Mutating a nanobody against an AF1514 family protein

A methionine sits midway along a helix of this bacterial AF1514 family protein, with a leucine one turn away and charged residues toward both ends. The binder is a nanobody that lies across this helix.

Target sequence: MQNILVSITGTELDFDSARGMAFSLAEKGNKDTSLVAWHDGIKQKHSPCCVRCELGGRPGWEVYGENHQGRLMIIFNDRQYVFIHT

Starting nanobody: QVQLQESGGGLVQAGGSLRLSCAASGNISGIKYYGWYRQAPGKEREFVAGITRSNTDDADSVKGRFTISRDNAKNTVYLQMNSLKPEDTAVYYCAAFDSDVVRLYWGQGTQVTVSS

Structure prediction before any mutation:
């Protein structure tokens, strides 16, 4: 799974903006991309909501994404928001 | 460099409609996301709506009232605003994200004022 690190400064980044930007990045390599996991570091929420909090020192949502065809992990502002796409 | 120019703002009565436009120019081949944002006096800038090639999204506060769309031939993004409320009064900004160089660009903003 490939990582892309994105730093957005000069404005306060919100989840919806980050999700849209992440989608646009993922569409470059896969026009049928799907969002399989995400993390909102501000609200401390993630999807899928029912995975283990941690698995082998890694967040459960991250491991889930990797095991469910996650191709690309897009990381905003030092994990403020994270999106895993196919 | 990318330039974004908003237009279509103005004064409108509550219940009315406006259509905002955002024209993109410059080296725009990498722009794969556009967003509309707004900032009321004394408040932080907030997300209104966003669009990619295949997806759109909007904030809960404007769902069912605002619609984002794009015309790729004109390199222009629109925000159709219906059923306007005084709470929608703000400066509206267009933003564009270049996914090739991973860079976000902002327009100068257009004022929308909704009177009772």

Numbering is sequential along each chain, with no antibody scheme. All structures and binding changes here are computed, and none is measured at the bench. Each trial is compared with the reference, the best design so far, which begins as the starting nanobody. Mutations are always in the binder.

Trial 1 is F97V, in CDR3, where the phenylalanine rests on the target's M21 and L25. The variant is predicted to bind far worse. No reliable pose emerges, possibly because valine is too short to cover these hydrophobic side chains.

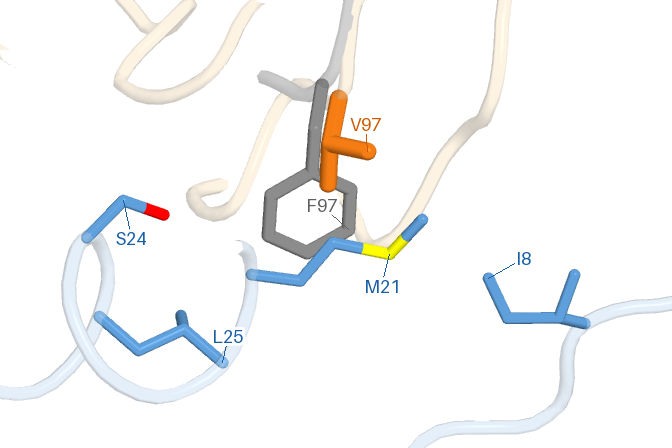
F97V overlaid on the reference pose near target I8, M21, S24 and L25, with the old side chain gray, the new one orange and the target's residues blue. In every panel, a dashed line is a polar contact in that particular model; some don't hold up in repeat predictions, and the text doesn't count them.

Trial 2 is S99T. This CDR3 serine touches target L25 and hydrogen-bonds through its backbone to K28. The mutant is predicted to bind better and becomes the reference. Threonine keeps that bond and lies against S24, L25 and K28, so its extra methyl probably improves the fit. Binder K32 loosens from target S24, and binder R53 loses a hydrogen bond to target K31.

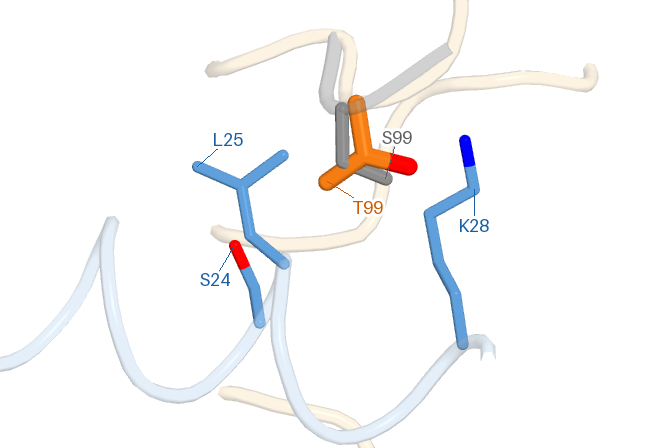
S99T beside target S24, L25 and K28.

Trial 3, F97Y, adds a hydroxyl to the ring that covers target M21 and L25. Predicted binding is far worse. Tyrosine still meets both residues, but binder V102 loses target V6. The hydroxyl may be hard to accommodate in such nonpolar surroundings.

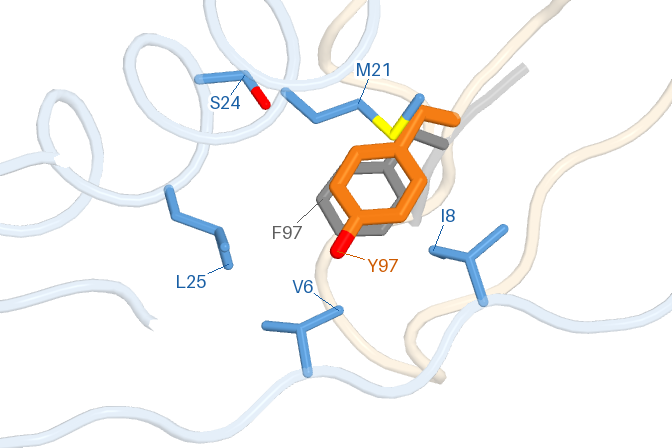
F97Y among target V6, I8, M21, S24 and L25.

Trial 4, F97E, replaces the same ring on target M21 and L25 with an acid. This design is predicted to bind far worse and has no dependable pose. Burying a charge against hydrophobic side chains is likely to be costly.

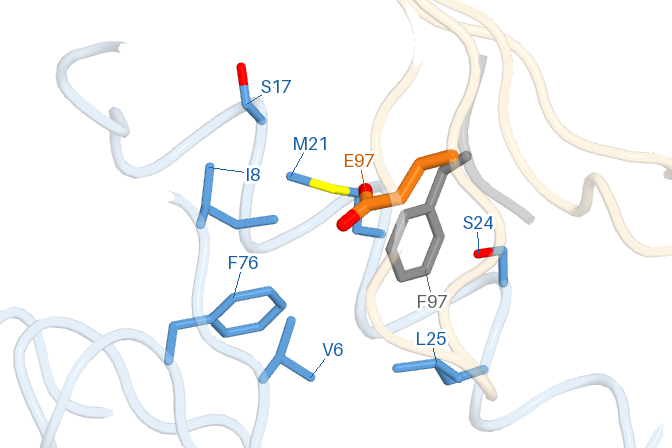
F97E overlaid on the reference pose, with target residues including V6, I8, M21, L25 and F76.

Trial 5 is T99D, at the threonine touching target S24, L25 and K28. The prediction is for far worse binding, with the placement of the nanobody left uncertain. Aspartate might pair with K28, but shedding water beside L25 plausibly costs more than that would return.

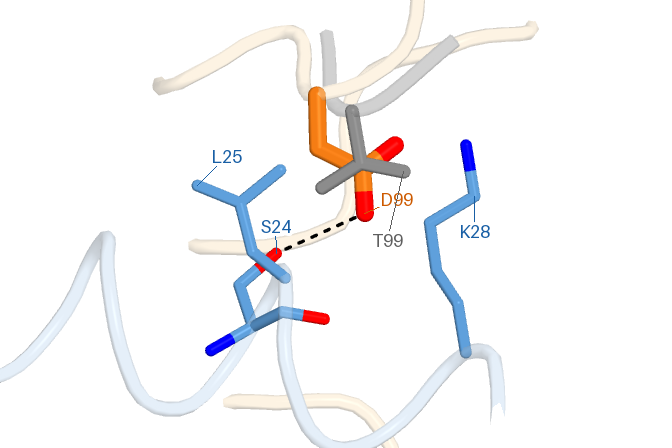
T99D with target S24, L25 and K28.

Trial 6 is Y33L+T99S. Y33, in CDR1, lies over target G20 and M21, while T99 meets S24, L25 and K28. Together they are predicted to bind far worse. Leucine retains both neighbors, and serine keeps the backbone bond but no longer leans on K28. Binder S54 also loses a hydrogen bond to target E27, and binder L104 leaves target I8. Reversing trial 2 probably contributes, though the pair cannot be separated here.

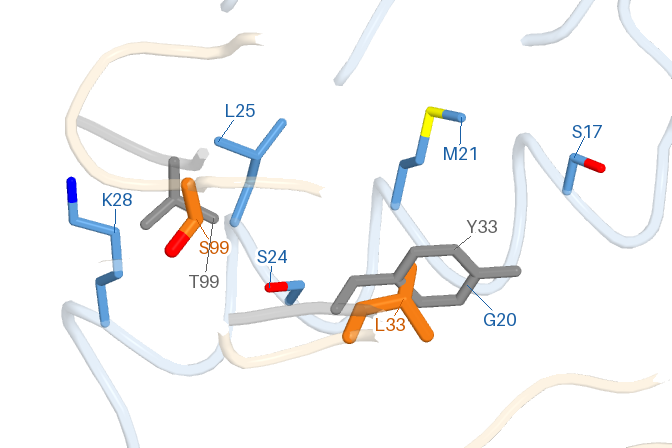
Y33L+T99S along target S17, G20, M21, S24, L25 and K28.

Trial 7 puts F97P in place of the ring on target M21 and L25. Binding is predicted to be far worse, and the model settles on no credible pose. Proline lacks the ring's reach and may also distort CDR3.

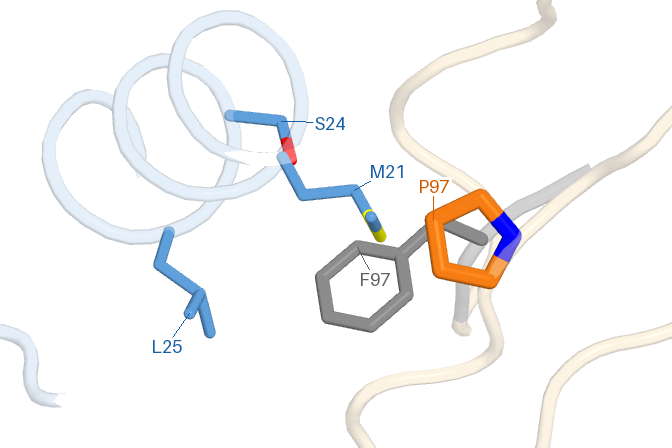
F97P overlaid on the reference pose by target M21, S24 and L25.

Trial 8 is K32G, at a CDR1 lysine that only grazes target S24. The variant is predicted to bind far better and takes over as the reference. Glycine just brushes S24 and E27, while binder R53 gains a backbone hydrogen bond to target E27. These contacts hardly explain so large a gain. Losing a long side chain, or gaining backbone freedom, may let the loops settle against the helix.

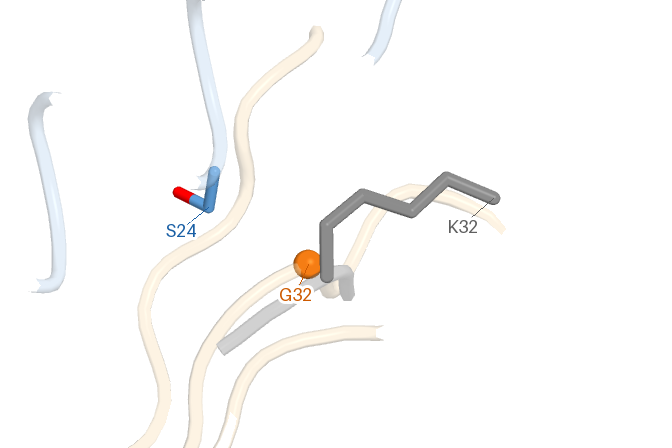
K32G next to target S24.

Trial 9, R103H, changes a CDR3 arginine with no lasting target contact. Predicted binding is about the same, so the reference stays. Histidine makes no lasting contact either, which suggests that this side chain lies outside the interface.

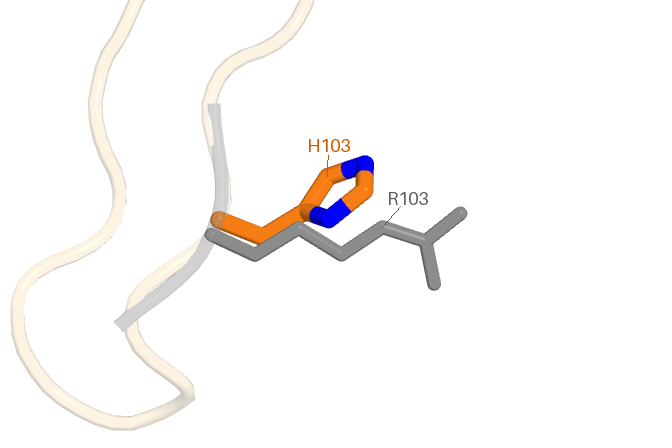
R103H, with no target residue near enough to draw.

Trial 10 is F97L+D100L. F97 now touches target V6 as well as M21 and L25, and D100 forms a salt bridge with target K28. The pair is predicted to bind worse. L97 holds only M21, and L100 scarcely reaches K28. Either the thinner hydrophobic cover or the missing charge pair could be responsible.

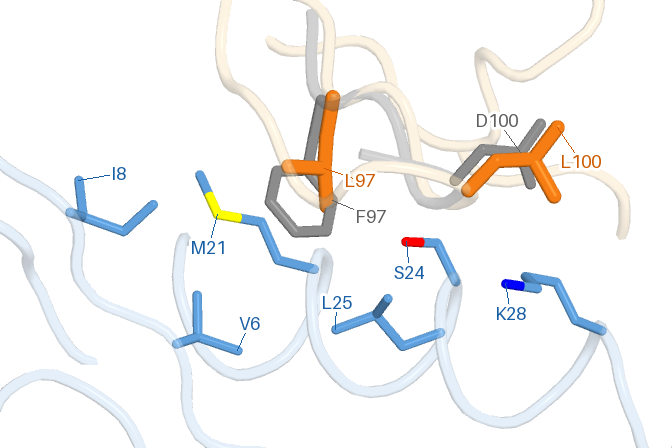
F97L+D100L with target V6, I8, M21, S24, L25 and K28.

Trial 11 is D57S+T99G. D57, in CDR2, forms a salt bridge with target R19 but sits near the like charge of D16, and T99 contacts S24, L25 and K28. Binding is predicted to be essentially unchanged, and neither mutation is kept. S57 only skims R19, as G99 does L25 and K28. Relief from charge repulsion might offset the lost contacts, or both changes might simply be mild.

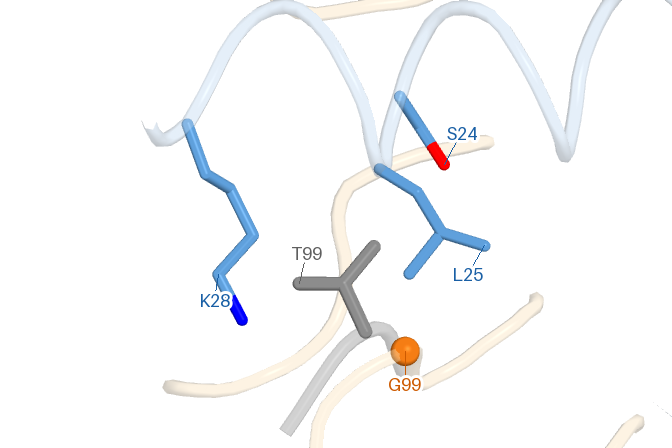
T99G beside target S24, L25 and K28.

Trial 12 repeats F97Y on the present reference, whose phenylalanine spans target V6, M21 and L25. It is again predicted to bind far worse. Tyrosine keeps M21 and L25 but not V6, and binder Y33, V102 and L104 lose target M21, V6 and I8, respectively. The hydroxyl seems to unsettle the whole hydrophobic cluster.

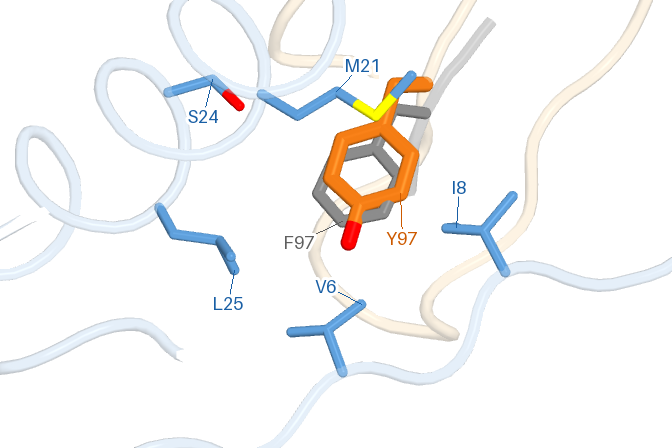
F97Y with target V6, I8, M21, S24 and L25.

Trial 13 is S54A+D57T, both in CDR2. S54 hydrogen-bonds to target E27, and D57 lies between the attraction of R19 and the repulsion of D16. The double mutant is predicted to bind better and is the new reference. A54 rests against target F23 and T57 against D16. Binder T52 lets go of target S24 and E27, while framework Y37 and R45 engage the target's G10 and T11 loop. Removing an acid near D16 and placing a methyl by F23 may both help, but neither is tested alone.

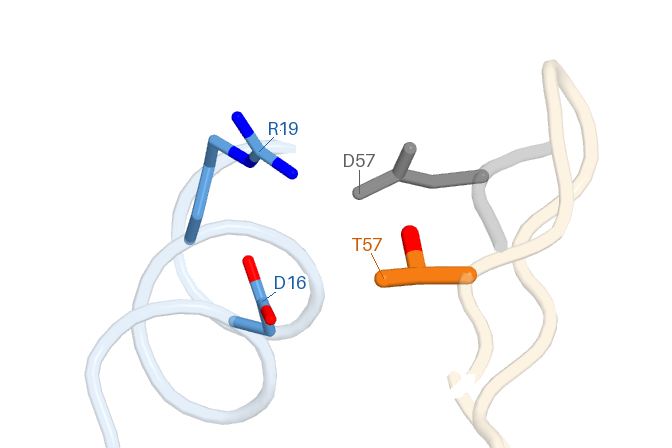
D57T near target D16 and R19.

Trial 14 is D58Y, at a CDR2 aspartate that makes no consistent target contact. No real change in binding is predicted, and the reference stands. Tyrosine reaches target D16 only marginally, probably too little to matter.

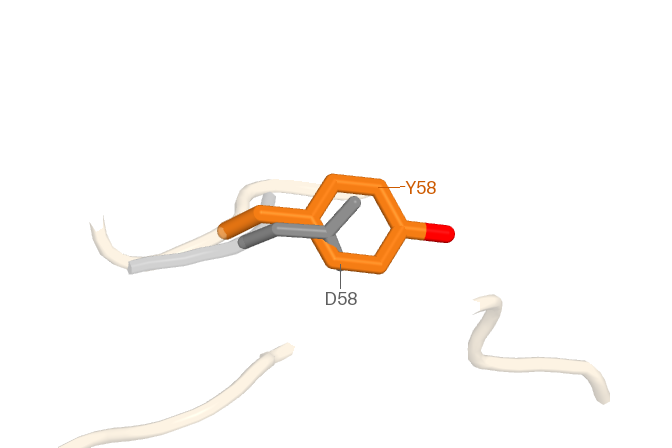
D58Y, with no target residue within drawing range.

Trial 15 is Y33L+T99K. Y33 now hydrogen-bonds to target S17 and covers S17, G20 and M21, while T99 meets S24, L25 and K28. The combination is predicted to bind far worse. Leucine loses S17, lysine loses L25 and the backbone bond to K28, and binder Y37 and R45 leave the target loop. A lysine beside target K28 may also be repelled, but its share of the loss is unknown.

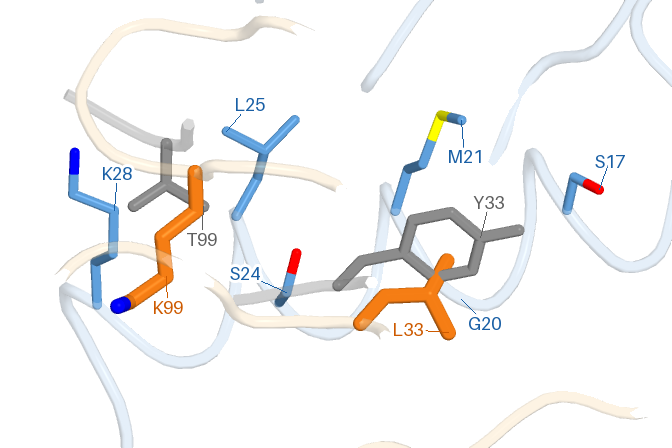
Y33L+T99K along target S17, G20, M21, S24, L25 and K28.

Trial 16 makes F97L alone, replacing the ring on target V6, M21 and L25. Far worse binding is predicted. Leucine touches M21 and L25 but misses V6. Binder T52 and A54 also leave target F23, and framework W106 loses its hydrogen bond to the target's T9 backbone. Hydrophobicity alone appears insufficient without the ring's size and flat shape.

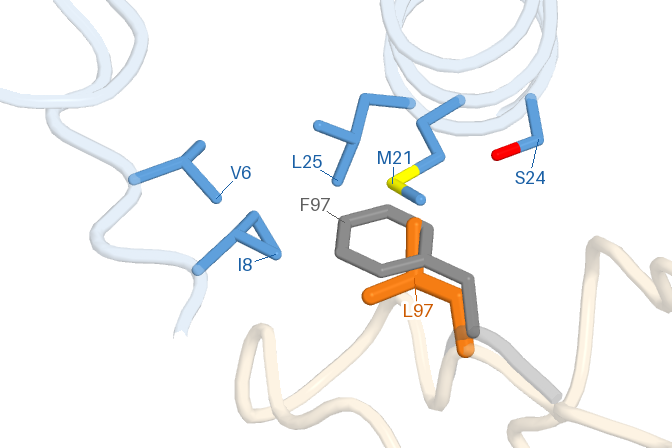
F97L among target V6, I8, M21, S24 and L25.

Trial 17 makes Y33L alone, at the tyrosine that bonds to target S17 and lies over G20 and M21. This variant is predicted to bind far worse. Leucine keeps G20 and M21 but loses S17, and binder Y37 and R45 again detach from the target loop. The ring and its hydroxyl probably help orient the nanobody, and their removal could account for much of trials 6 and 15.

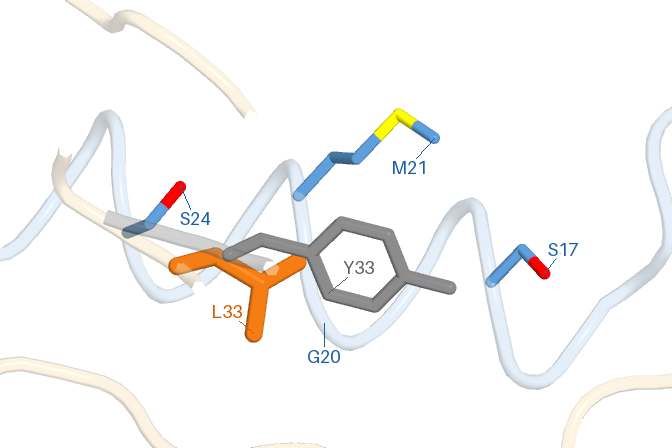
Y33L beside target S17, G20, M21 and S24.

Trial 18 is Y33Q+T57L. Y33 covers target S17, G20 and M21, and T57 touches D16. The two together are predicted to bind far worse. Glutamine meets G20 and hydrogen-bonds to the M21 backbone, leucine moves over to R19 and G20, and binder Y37 and R45 lose the target loop. The resemblance to trial 17 points toward the missing tyrosine, although T57L may contribute.

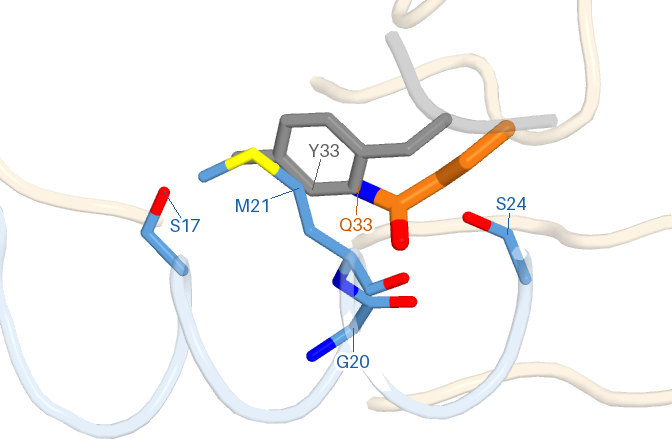
Y33Q beside target S17, G20, M21 and S24.

Trial 19, D100E, lengthens the acid that forms a salt bridge with target K28. The variant is predicted to bind about as well as the reference and is not kept. Glutamate makes only glancing contact with K28, suggesting that this salt bridge adds little.

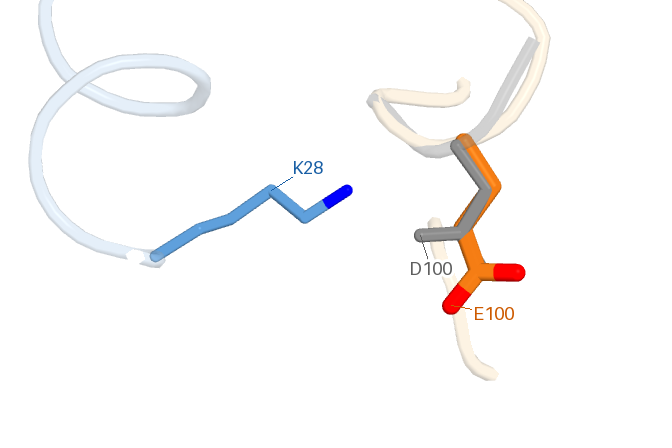
D100E next to target K28.

The best design overall comes from trial 13 and carries K32G+S54A+D57T+S99T. It is predicted to bind far better than the start, and its modelled interface is a confident one.

Final nanobody: QVQLQESGGGLVQAGGSLRLSCAASGNISGIGYYGWYRQAPGKEREFVAGITRANTTDADSVKGRFTISRDNAKNTVYLQMNSLKPEDTAVYYCAAFDTDVVRLYWGQGTQVTVSS

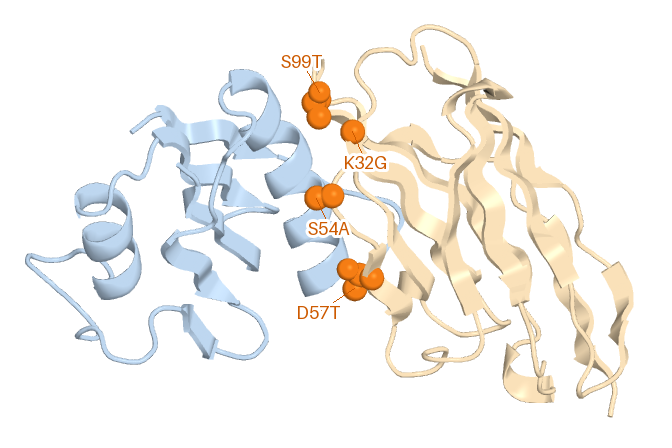
The final complex, with the target pale blue, the binder pale orange and the side chains that differ from the start as orange spheres.

For this target, the predictions favor aromatic side chains on either side of M21. Binder position 97 does best with phenylalanine, spanning target V6, M21 and L25, and position 33 with tyrosine, lying over target G20 and M21 and bonding to S17. Binder V102 and L104 extend the hydrophobic cover to target V6 and I8, and framework Y37, R45 and W106 hold the target loop from T9 to T11, though these positions are untested.

Around that core, the predictions favor small, uncharged residues: glycine at binder position 32, threonine at 99 against target S24, L25 and K28, and alanine at 54 paired with threonine at 57, facing target F23 and D16. The changes tried at binder positions 58 and 103 matter little, and either acid serves at 100. The predictions argue against shrinking either ring, adding a hydroxyl at 97, or placing an acid at 97 or 99, next to the target's L25.